Fitting a nanobody to a DUF3791 protein

A surface that mixes greasy and charged groups poses a chemical problem: a binder must cover the hydrocarbon without stranding polar atoms away from water. This site, on a DUF3791 domain-containing protein from Bacteroidales, set phenylalanine, leucine, isoleucine and methionine among glutamates, glutamines and serines.

The target sequence was: MKITKRQLDFIINSDVEELVSMLQKKCQMPLAAAFDHVYNSKTYQSLLNVRTGLYLQSPEYIYPYLKEELKQLDAIGL

The starting nanobody was: QVQLVESGGGLVQPGGSLRLSCAASGSGYIPYRSGWYRQAPGKQRELVAHISILGSINYADSVKGRFTISRDNAKNTVYLQMNSLKPEDTAVYYCNEKSVPSDDGSLYYGGPYSSWGQGTQVTVSS

The two are predicted to dock like this:
Amino acid sequence: MKITKRQLDFIINSDVEELVSMLQKKCQMPLAAAFDHVYNSKTYQSLLNVRTGLYLQSPEYIYPYLKEELKQLDAIGL
Amino acid sequence: QVQLVESGGGLVQPGGSLRLSCAASGSGYIPYRSGWYRQAPGKQRELVAHISILGSINYADSVKGRFTISRDNAKNTVYLQMNSLKPEDTAVYYCNEKSVPSDDGSLYYGGPYSSWGQGTQVTVSS
């Protein structure tokens, strides 16, 4: 089944909300910072790219990608 | 609105098998991700398996090779076949479905919806 642009937007927005919630819960990140991190992440760009299929995965599958980006930022002092 | 009805839980000996079913009803929405979660006493709920509308499947490491998730689109039902059950599989199992409004000319508005079943107990004990 093909996913329309409207449906894709709904799915990705839900993915973002789930990931923000995980950042708040697991990293105790404030809401605004969590949204900022997700929207500026390479993981978000992969969600937008339908050929990756990442947008259909569970938050448990996606979140490790975000966590790895946080670890890399911490490693360079950001 | 989507309603989920679970069945298939029970008491089984170690090494045994159970098949969980999650039947979905409702209209105006298309499921894009269906899955099974479980929660043991005193533990956090964890993902067991999920299946997407495009057929991609993922399992928790603790169940790989023993559990199989499948979907019958004609029946709007998701299954979890659990083989080689262990005492550590004892938990309440919940099905979850994420859905989007259908694009069939419907005027439904809003973001994706998350629906949960009532939970079904699986107990693995000698």

Every structure and every effect on binding described here was computed rather than measured, reflecting a model's judgment of the interface. Each round made one or more replacements in the parent, meaning the best nanobody so far, within its binding loops CDR1, CDR2 and CDR3.

Round 1 made p.Gly110Tyr in CDR3, and the variant's affinity was estimated to be close to the parent's. The glycine had only grazed target Phe10, and the tyrosine did the same. The added ring found no real packing, and glycine stayed.

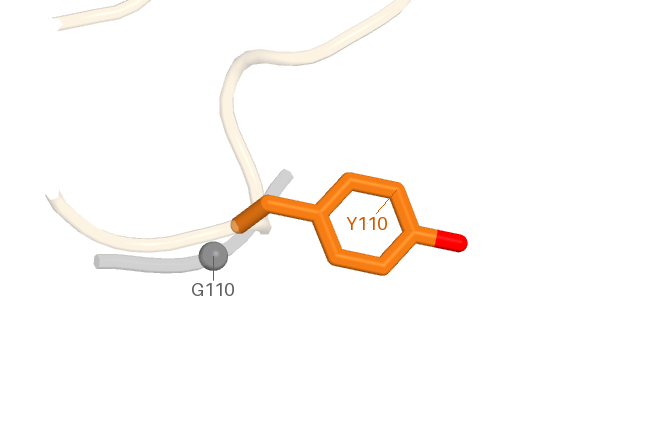
The p.Gly110Tyr site, with no target residue near enough to draw; close-ups show old side chains in gray, new ones in orange and target residues in blue. The close-ups each come from a single predicted structure, whose polar contacts are dashed; the text counts only contacts that most of the models share.

Round 2 combined p.Ile53Val in CDR2 with p.Tyr108Gln and p.Gly110Ile in CDR3, yielding a binder predicted to grip about as firmly as the parent. Valine, though smaller, still lay against target Met1 and Leu56. Binder position 108 lost its backbone hydrogen bond to target Arg6, Ile110 merely brushed target Phe10, and binder Asp103 gained packing against target Gln7. None of the replacements was kept.

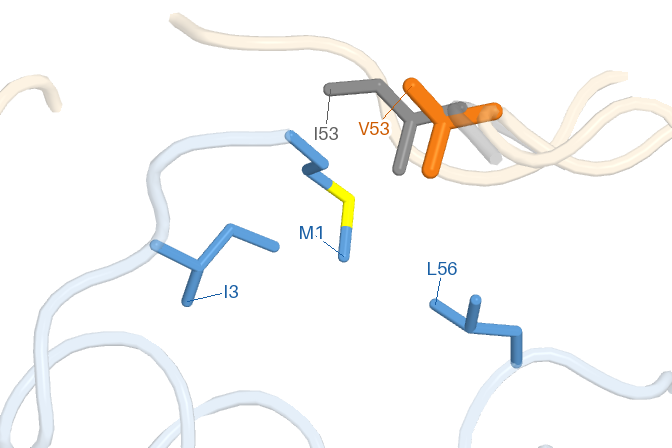
The p.Ile53Val site beside target Met1, Ile3 and Leu56.

Given p.Leu54Asp in CDR2, in round 3, the model expected greatly improved binding. Both side chains rested on target Leu56, but with aspartate present, binder Ser52 gained a hydrogen bond to that leucine's backbone. Aspartate often stabilizes tight turns, so it may have helped by shaping the loop. This variant became the parent.

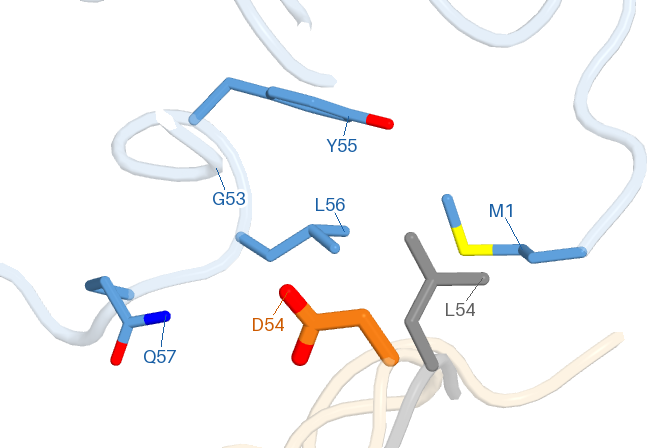
The p.Leu54Asp site with target Met1, Gly53, Tyr55, Leu56 and Gln57.

In round 4, p.Tyr109Trp in CDR3 was predicted to be roughly neutral for binding. Tyrosine had leaned on target Phe10, and the larger tryptophan ring found no further partner. The parent was unchanged.

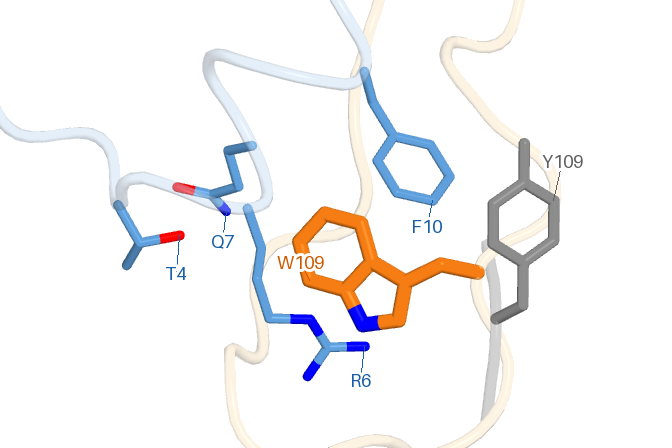
The p.Tyr109Trp site near target Thr4, Arg6, Gln7 and Phe10.

Round 5 assessed p.Tyr32Leu in CDR1 with p.Asp103Leu and p.Gly110Arg in CDR3, and the computed verdict was strongly detrimental. In the parent, Tyr32 lay against target Ile11 and Leu56, Asp103 hydrogen-bonded to target Thr4 and formed a salt bridge with target Arg6, and Gly110 skimmed target Phe10. The variant could not be placed reliably, so its contacts were unknown. Losing the ring or the charge pair might have hurt, but no single replacement could be blamed. All were dropped.

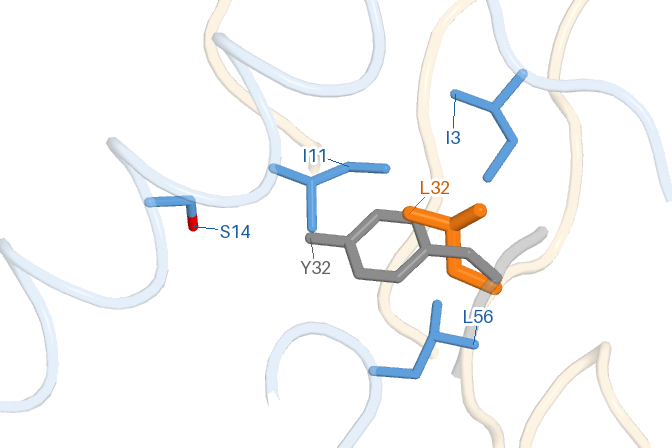
The p.Tyr32Leu site among target Ile3, Ile11, Ser14 and Leu56.

Round 6 put p.Ile53Met, p.Tyr109Trp and p.Pro112Asn on the binder, and predicted binding went up. The longer, flexible methionine kept target Met1 and Leu56 and also reached target Ile3. In CDR3, the tryptophan now spread across target Arg6, Gln7 and Phe10. Asparagine gave up the proline's packing against target Phe10 and Ser14, while binder Tyr113 came to rest on that phenylalanine. Since the tryptophan alone had been neutral, the gain probably needed at least one of its companions. All three passed into the new parent.

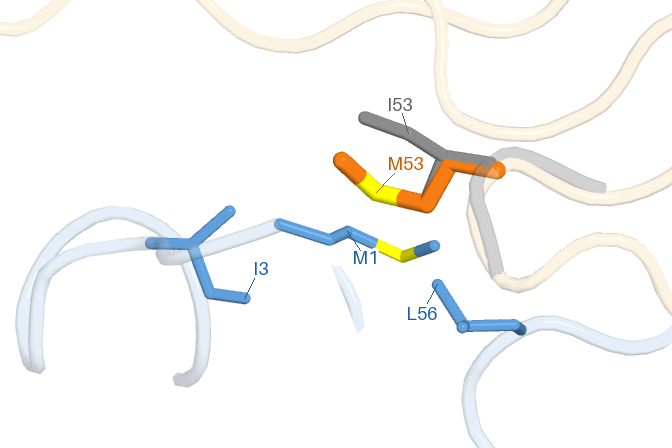
The p.Ile53Met site beside target Met1, Ile3 and Leu56.

Round 7 made p.Asp54Phe, and affinity was estimated to be far below the parent's. The ring kept the contact with target Leu56 and added target Met1, but hydrogen bonds vanished between binder Ser52 and the target Leu56 backbone, and between binder Lys98 and target Ser14. Extra hydrophobic contact apparently could not pay for disturbing the surrounding fit. Aspartate stayed.

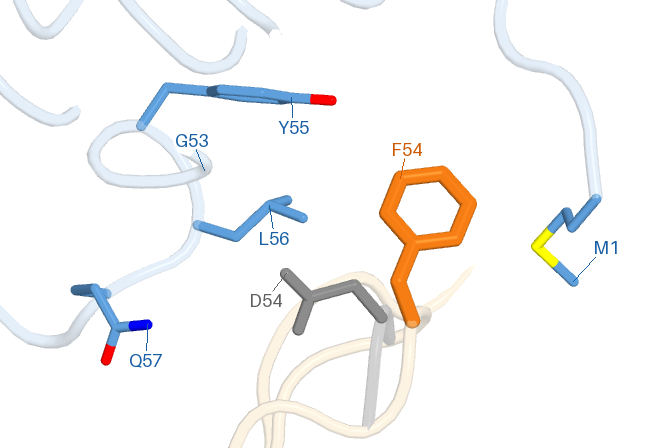
The p.Asp54Phe site with target Met1, Gly53, Tyr55, Leu56 and Gln57.

Round 8 combined p.Tyr32Phe, p.Asp103Pro and p.Gly111Pro, yielding a binder expected to grip much less firmly. In this parent, Tyr32 still met target Ile11 and Leu56, Asp103 no longer had a lasting partner, and Gly111 just brushed target Phe10. The variant had no trustworthy placement and was discarded. The prolines may have distorted CDR3, or the tyrosine's hydroxyl may have mattered; the round could not separate these causes.

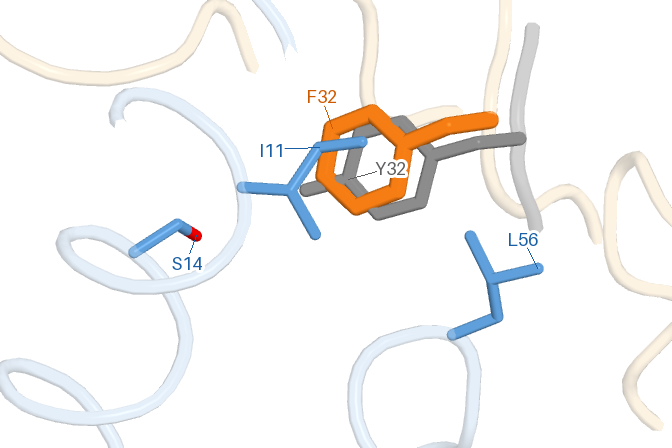
The p.Tyr32Phe site near target Ile11, Ser14 and Leu56.

Given p.Asp54Thr in round 9, the model expected diminished binding. Threonine still touched target Leu56, but binder Ser52 lost its bond to that residue's backbone. CDR3 also rearranged: Trp109 left target Arg6 and Gln7, while the Ser102 backbone gained a hydrogen bond to target Gln7 and Asp104 gained one to target Thr4. Being small and polar thus seemed insufficient at binder position 54, which suggested a role for aspartate's shape or charge. The parent was retained.

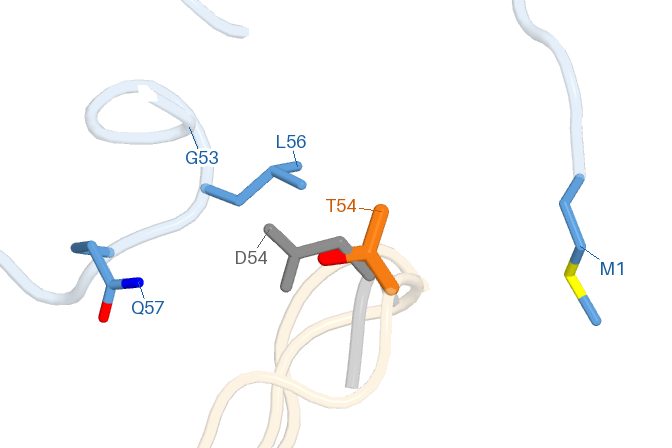
The p.Asp54Thr site with target Met1, Gly53, Leu56 and Gln57.

In round 10, p.Asn58Trp in CDR2 with p.Pro101Tyr and p.Asp103Leu in CDR3 was predicted to hinder binding severely. Tryptophan lay against target Glu60 and Tyr61 but forfeited the asparagine's hydrogen bond to target Gln57. Tyrosine kept the proline's backbone bond to target Gln7 without its packing against target Phe10, and binder position 103 remained unengaged. The nanobody shifted, with Val100 leaving target Phe10 and Trp109 leaving target Arg6 and Gln7. Added bulk may have unseated it, and the set was dropped.

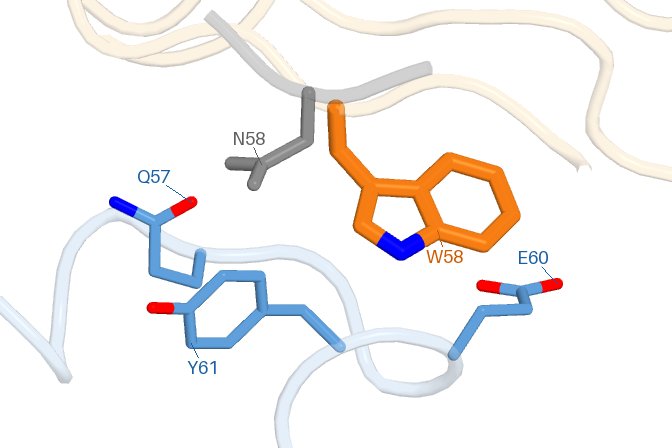
The p.Asn58Trp site beside target Gln57, Glu60 and Tyr61.

Round 11 assessed p.Ser52Ile and p.Ser56Ile in CDR2 with p.Lys98Val in CDR3, and the computed verdict was heavily unfavorable. The binder's Ser52 had bonded to the target Leu56 backbone, Ser56 to target Gln57, and Lys98 to target Ser14, with a salt bridge to target Glu18 as well. Hydrocarbon side chains can make none of these bonds, a plausible reason why no dependable complex emerged. The parent stood.

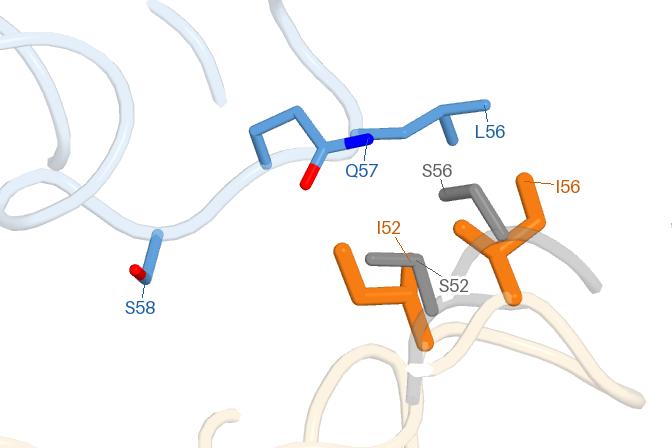
The p.Ser52Ile and p.Ser56Ile sites with target Leu56, Gln57 and Ser58.

Round 12 put p.Asp54Leu, p.Trp109Tyr and p.Gly111Pro on the binder, and predicted binding went down. Leucine kept the contact with target Leu56, but binder Ser52 lost its hydrogen bond there, mirroring round 3. Tyrosine held none of the tryptophan's contacts with target Arg6, Gln7 and Phe10, and proline lost the glycine's faint touch on that phenylalanine. A new bond from the binder Ser102 backbone to target Gln7 apparently did not compensate, and nothing was kept.

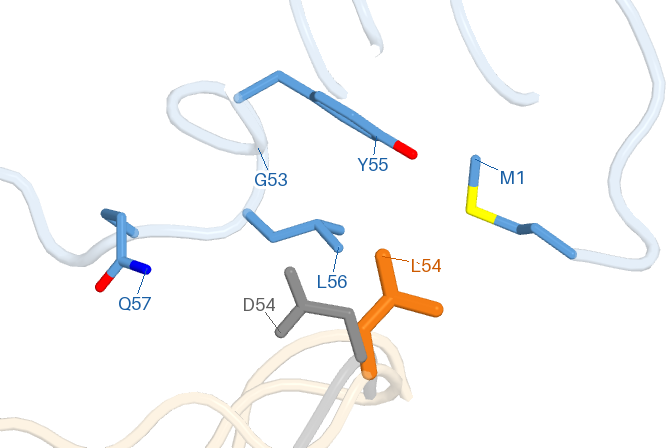
The p.Asp54Leu site with target Met1, Gly53, Tyr55, Leu56 and Gln57.

Round 13 made p.Ser99Asp, p.Val100Leu and p.Asp103Val in CDR3, and affinity was estimated to be much lower than the parent's. The replaced residues behaved as before: position 99 grazed target Phe10, position 100 met target Gln7, Phe10 and Ile11, and position 103 had no stable partner. Binder Trp109 did slip off target Arg6 and Gln7, but the contacts did not explain so large a drop. The variant was set aside.

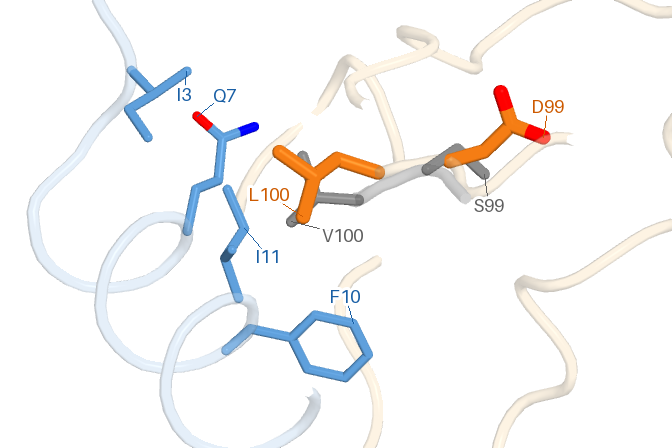
The p.Val100Leu and p.Ser99Asp sites near target Ile3, Gln7, Phe10 and Ile11.

Round 14 introduced p.Arg33Ser in CDR1, yielding a binder predicted to grip more firmly. Arginine had formed a salt bridge with target Glu18, bonded to the target Gln57 backbone and pressed against target Gln57 and Ser58. Serine scarcely reached target Leu56, and the hydrogen bonds from binder Ser52 to target Leu56 and from binder Lys98 to target Ser14 also disappeared. The contacts therefore did not explain the gain. Perhaps confining a long, charged side chain had cost more than its bonds repaid. This variant became the parent.

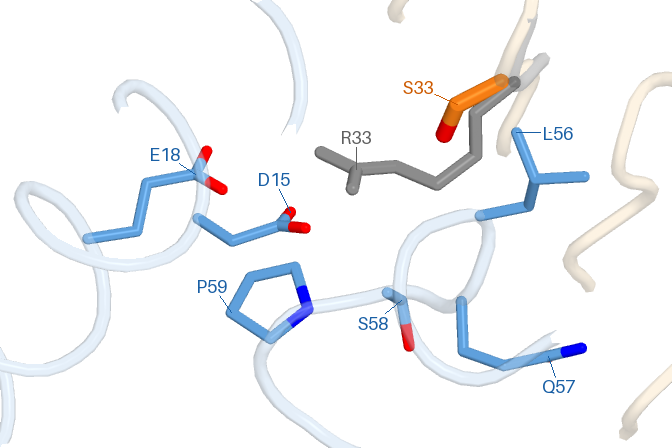
The p.Arg33Ser site among target Asp15, Glu18, Leu56, Gln57, Ser58 and Pro59.

Given p.Ile30Arg in CDR1 with p.Ser52Ala and p.Asp54Gln in CDR2, in round 15, the model expected sharply diminished binding. The parent's Ile30 lay at the fringe of target Gln7, while its Ser52 and Asp54 rested on target Leu56. The variant's placement was too uncertain to read contacts from. Earlier rounds made the loss of aspartate a reasonable suspect, though it was not isolated here. The parent remained.

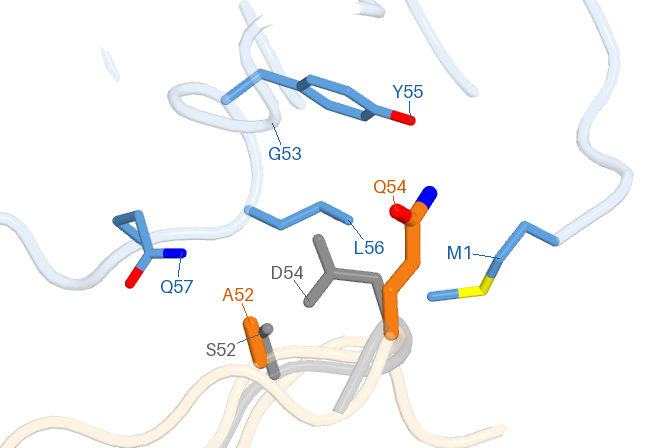
The p.Asp54Gln and p.Ser52Ala sites, overlaid on the parent's pose, with target Met1, Gly53, Tyr55, Leu56 and Gln57.

In round 16, p.Ile30Glu with p.Ser102Ala and p.Asp103Phe was predicted to hinder binding greatly. Binder Ile30 and Ser102 had only brushed target Gln7, and binder Asp103 had no persistent contact, yet the model found no convincing arrangement for the variant. Such sparse contacts could not account for the result, which might have reflected altered loop shape. The replacements were rejected.

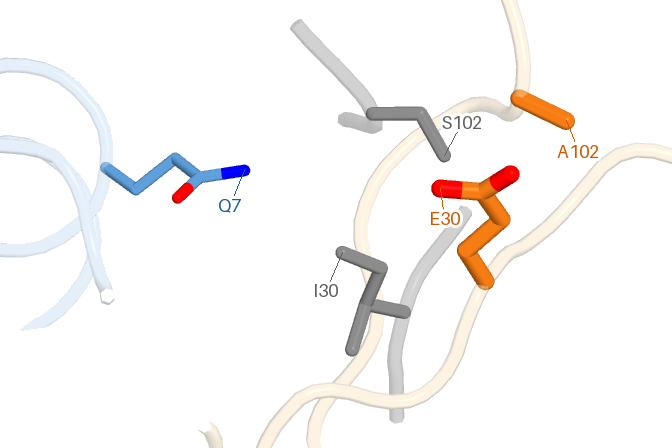
The p.Ile30Glu and p.Ser102Ala sites near target Gln7.

Round 17 assessed p.Ser34Met in CDR1, and the model judged it inconsequential. Neither serine nor methionine engaged the target consistently, which probably explained the indifference. Serine stayed.

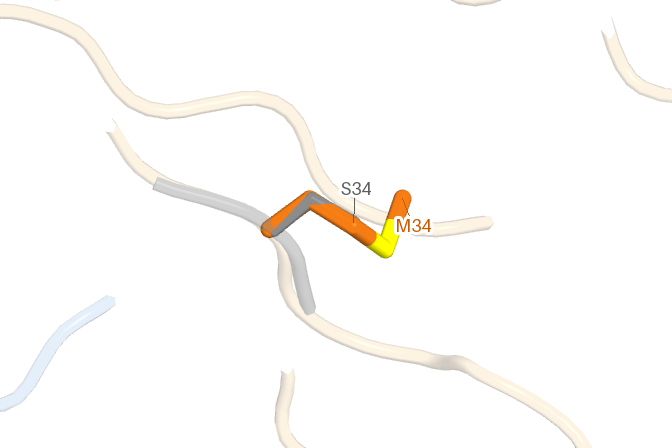
The p.Ser34Met site, with no target residue near enough to draw.

Round 18 put p.Ser52Thr, p.Asp54Ser and p.Val100Trp on the binder, and predicted binding fell steeply. The parent's Ser52 and Asp54 sat against target Leu56, and its Val100 nestled among target Gln7, Phe10 and Ile11. Tryptophan may have been too large for that spot, or CDR2 may have lost its shape, but no reliable complex was available to tell. None was carried forward.

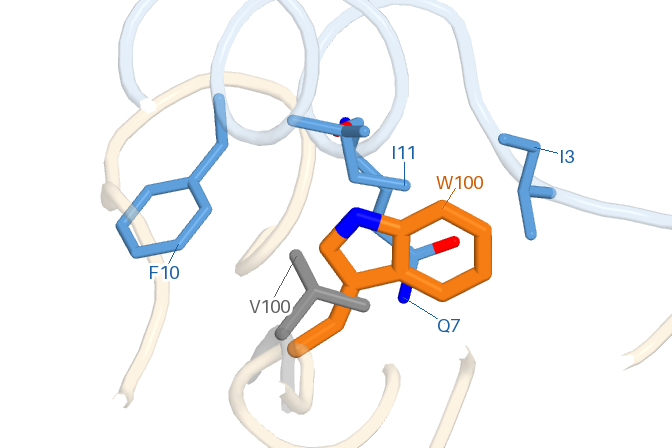
The p.Val100Trp site, overlaid on the parent's pose, with target Ile3, Gln7, Phe10 and Ile11.

Round 19 made p.Ser52Arg, and affinity was estimated to be far lower than the parent's. Arginine kept the serine's contact with target Leu56 and added packing and a hydrogen bond with target Gln57. However, binder Ser56 and Asn58 lost their own bonds to that glutamine, and Asn58 left target Tyr61. The long side chain seemed to have displaced its neighbors, and serine was retained.

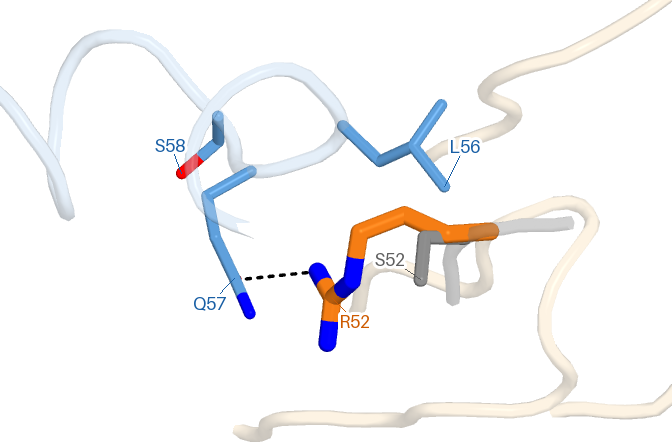
The p.Ser52Arg site beside target Leu56, Gln57 and Ser58.

The best design overall came from round 14 and carried p.Arg33Ser, p.Ile53Met, p.Leu54Asp, p.Tyr109Trp and p.Pro112Asn. It was predicted to bind far better than the starting nanobody, although confidence in its modelled interface was only moderate.

Its sequence was: QVQLVESGGGLVQPGGSLRLSCAASGSGYIPYSSGWYRQAPGKQRELVAHISMDGSINYADSVKGRFTISRDNAKNTVYLQMNSLKPEDTAVYYCNEKSVPSDDGSLYWGGNYSSWGQGTQVTVSS

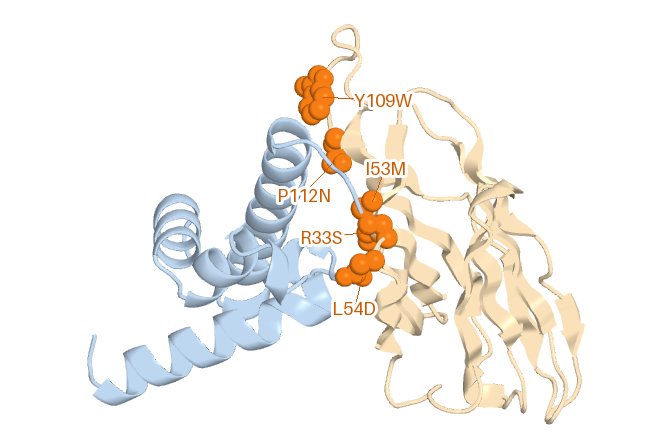
The whole final complex, with the target in pale blue, the binder in pale orange and side chains that differ from the start as orange spheres.

The predictions favored a binder that covered the target's hydrophobic residues with well-fitted side chains. Binder Tyr32 spanned target Ile11 and Leu56, and Met53 reached target Met1, Ile3 and Leu56. The binder's compact Val100 and aromatic Trp109 and Tyr113 gathered around target Phe10. Of these, Met53 and Trp109 were favored only as part of a group, and Tyr32 and Val100 were never replaced alone.

Around that packing, the favored design offered polar partners: Ser56 and Asn58 for target Gln57, Lys98 for target Glu18, framework Tyr37 for target Glu60, and the Pro101 backbone for target Gln7. The clearest preferences, each isolated by a single replacement, were for aspartate over leucine, phenylalanine or threonine at binder position 54, and serine over arginine at positions 33 and 52. The predictions argued against crowding CDR2 or stripping its polar groups, and disfavored every combination that replaced binder Asp103, even when that residue had no lasting hold on the target.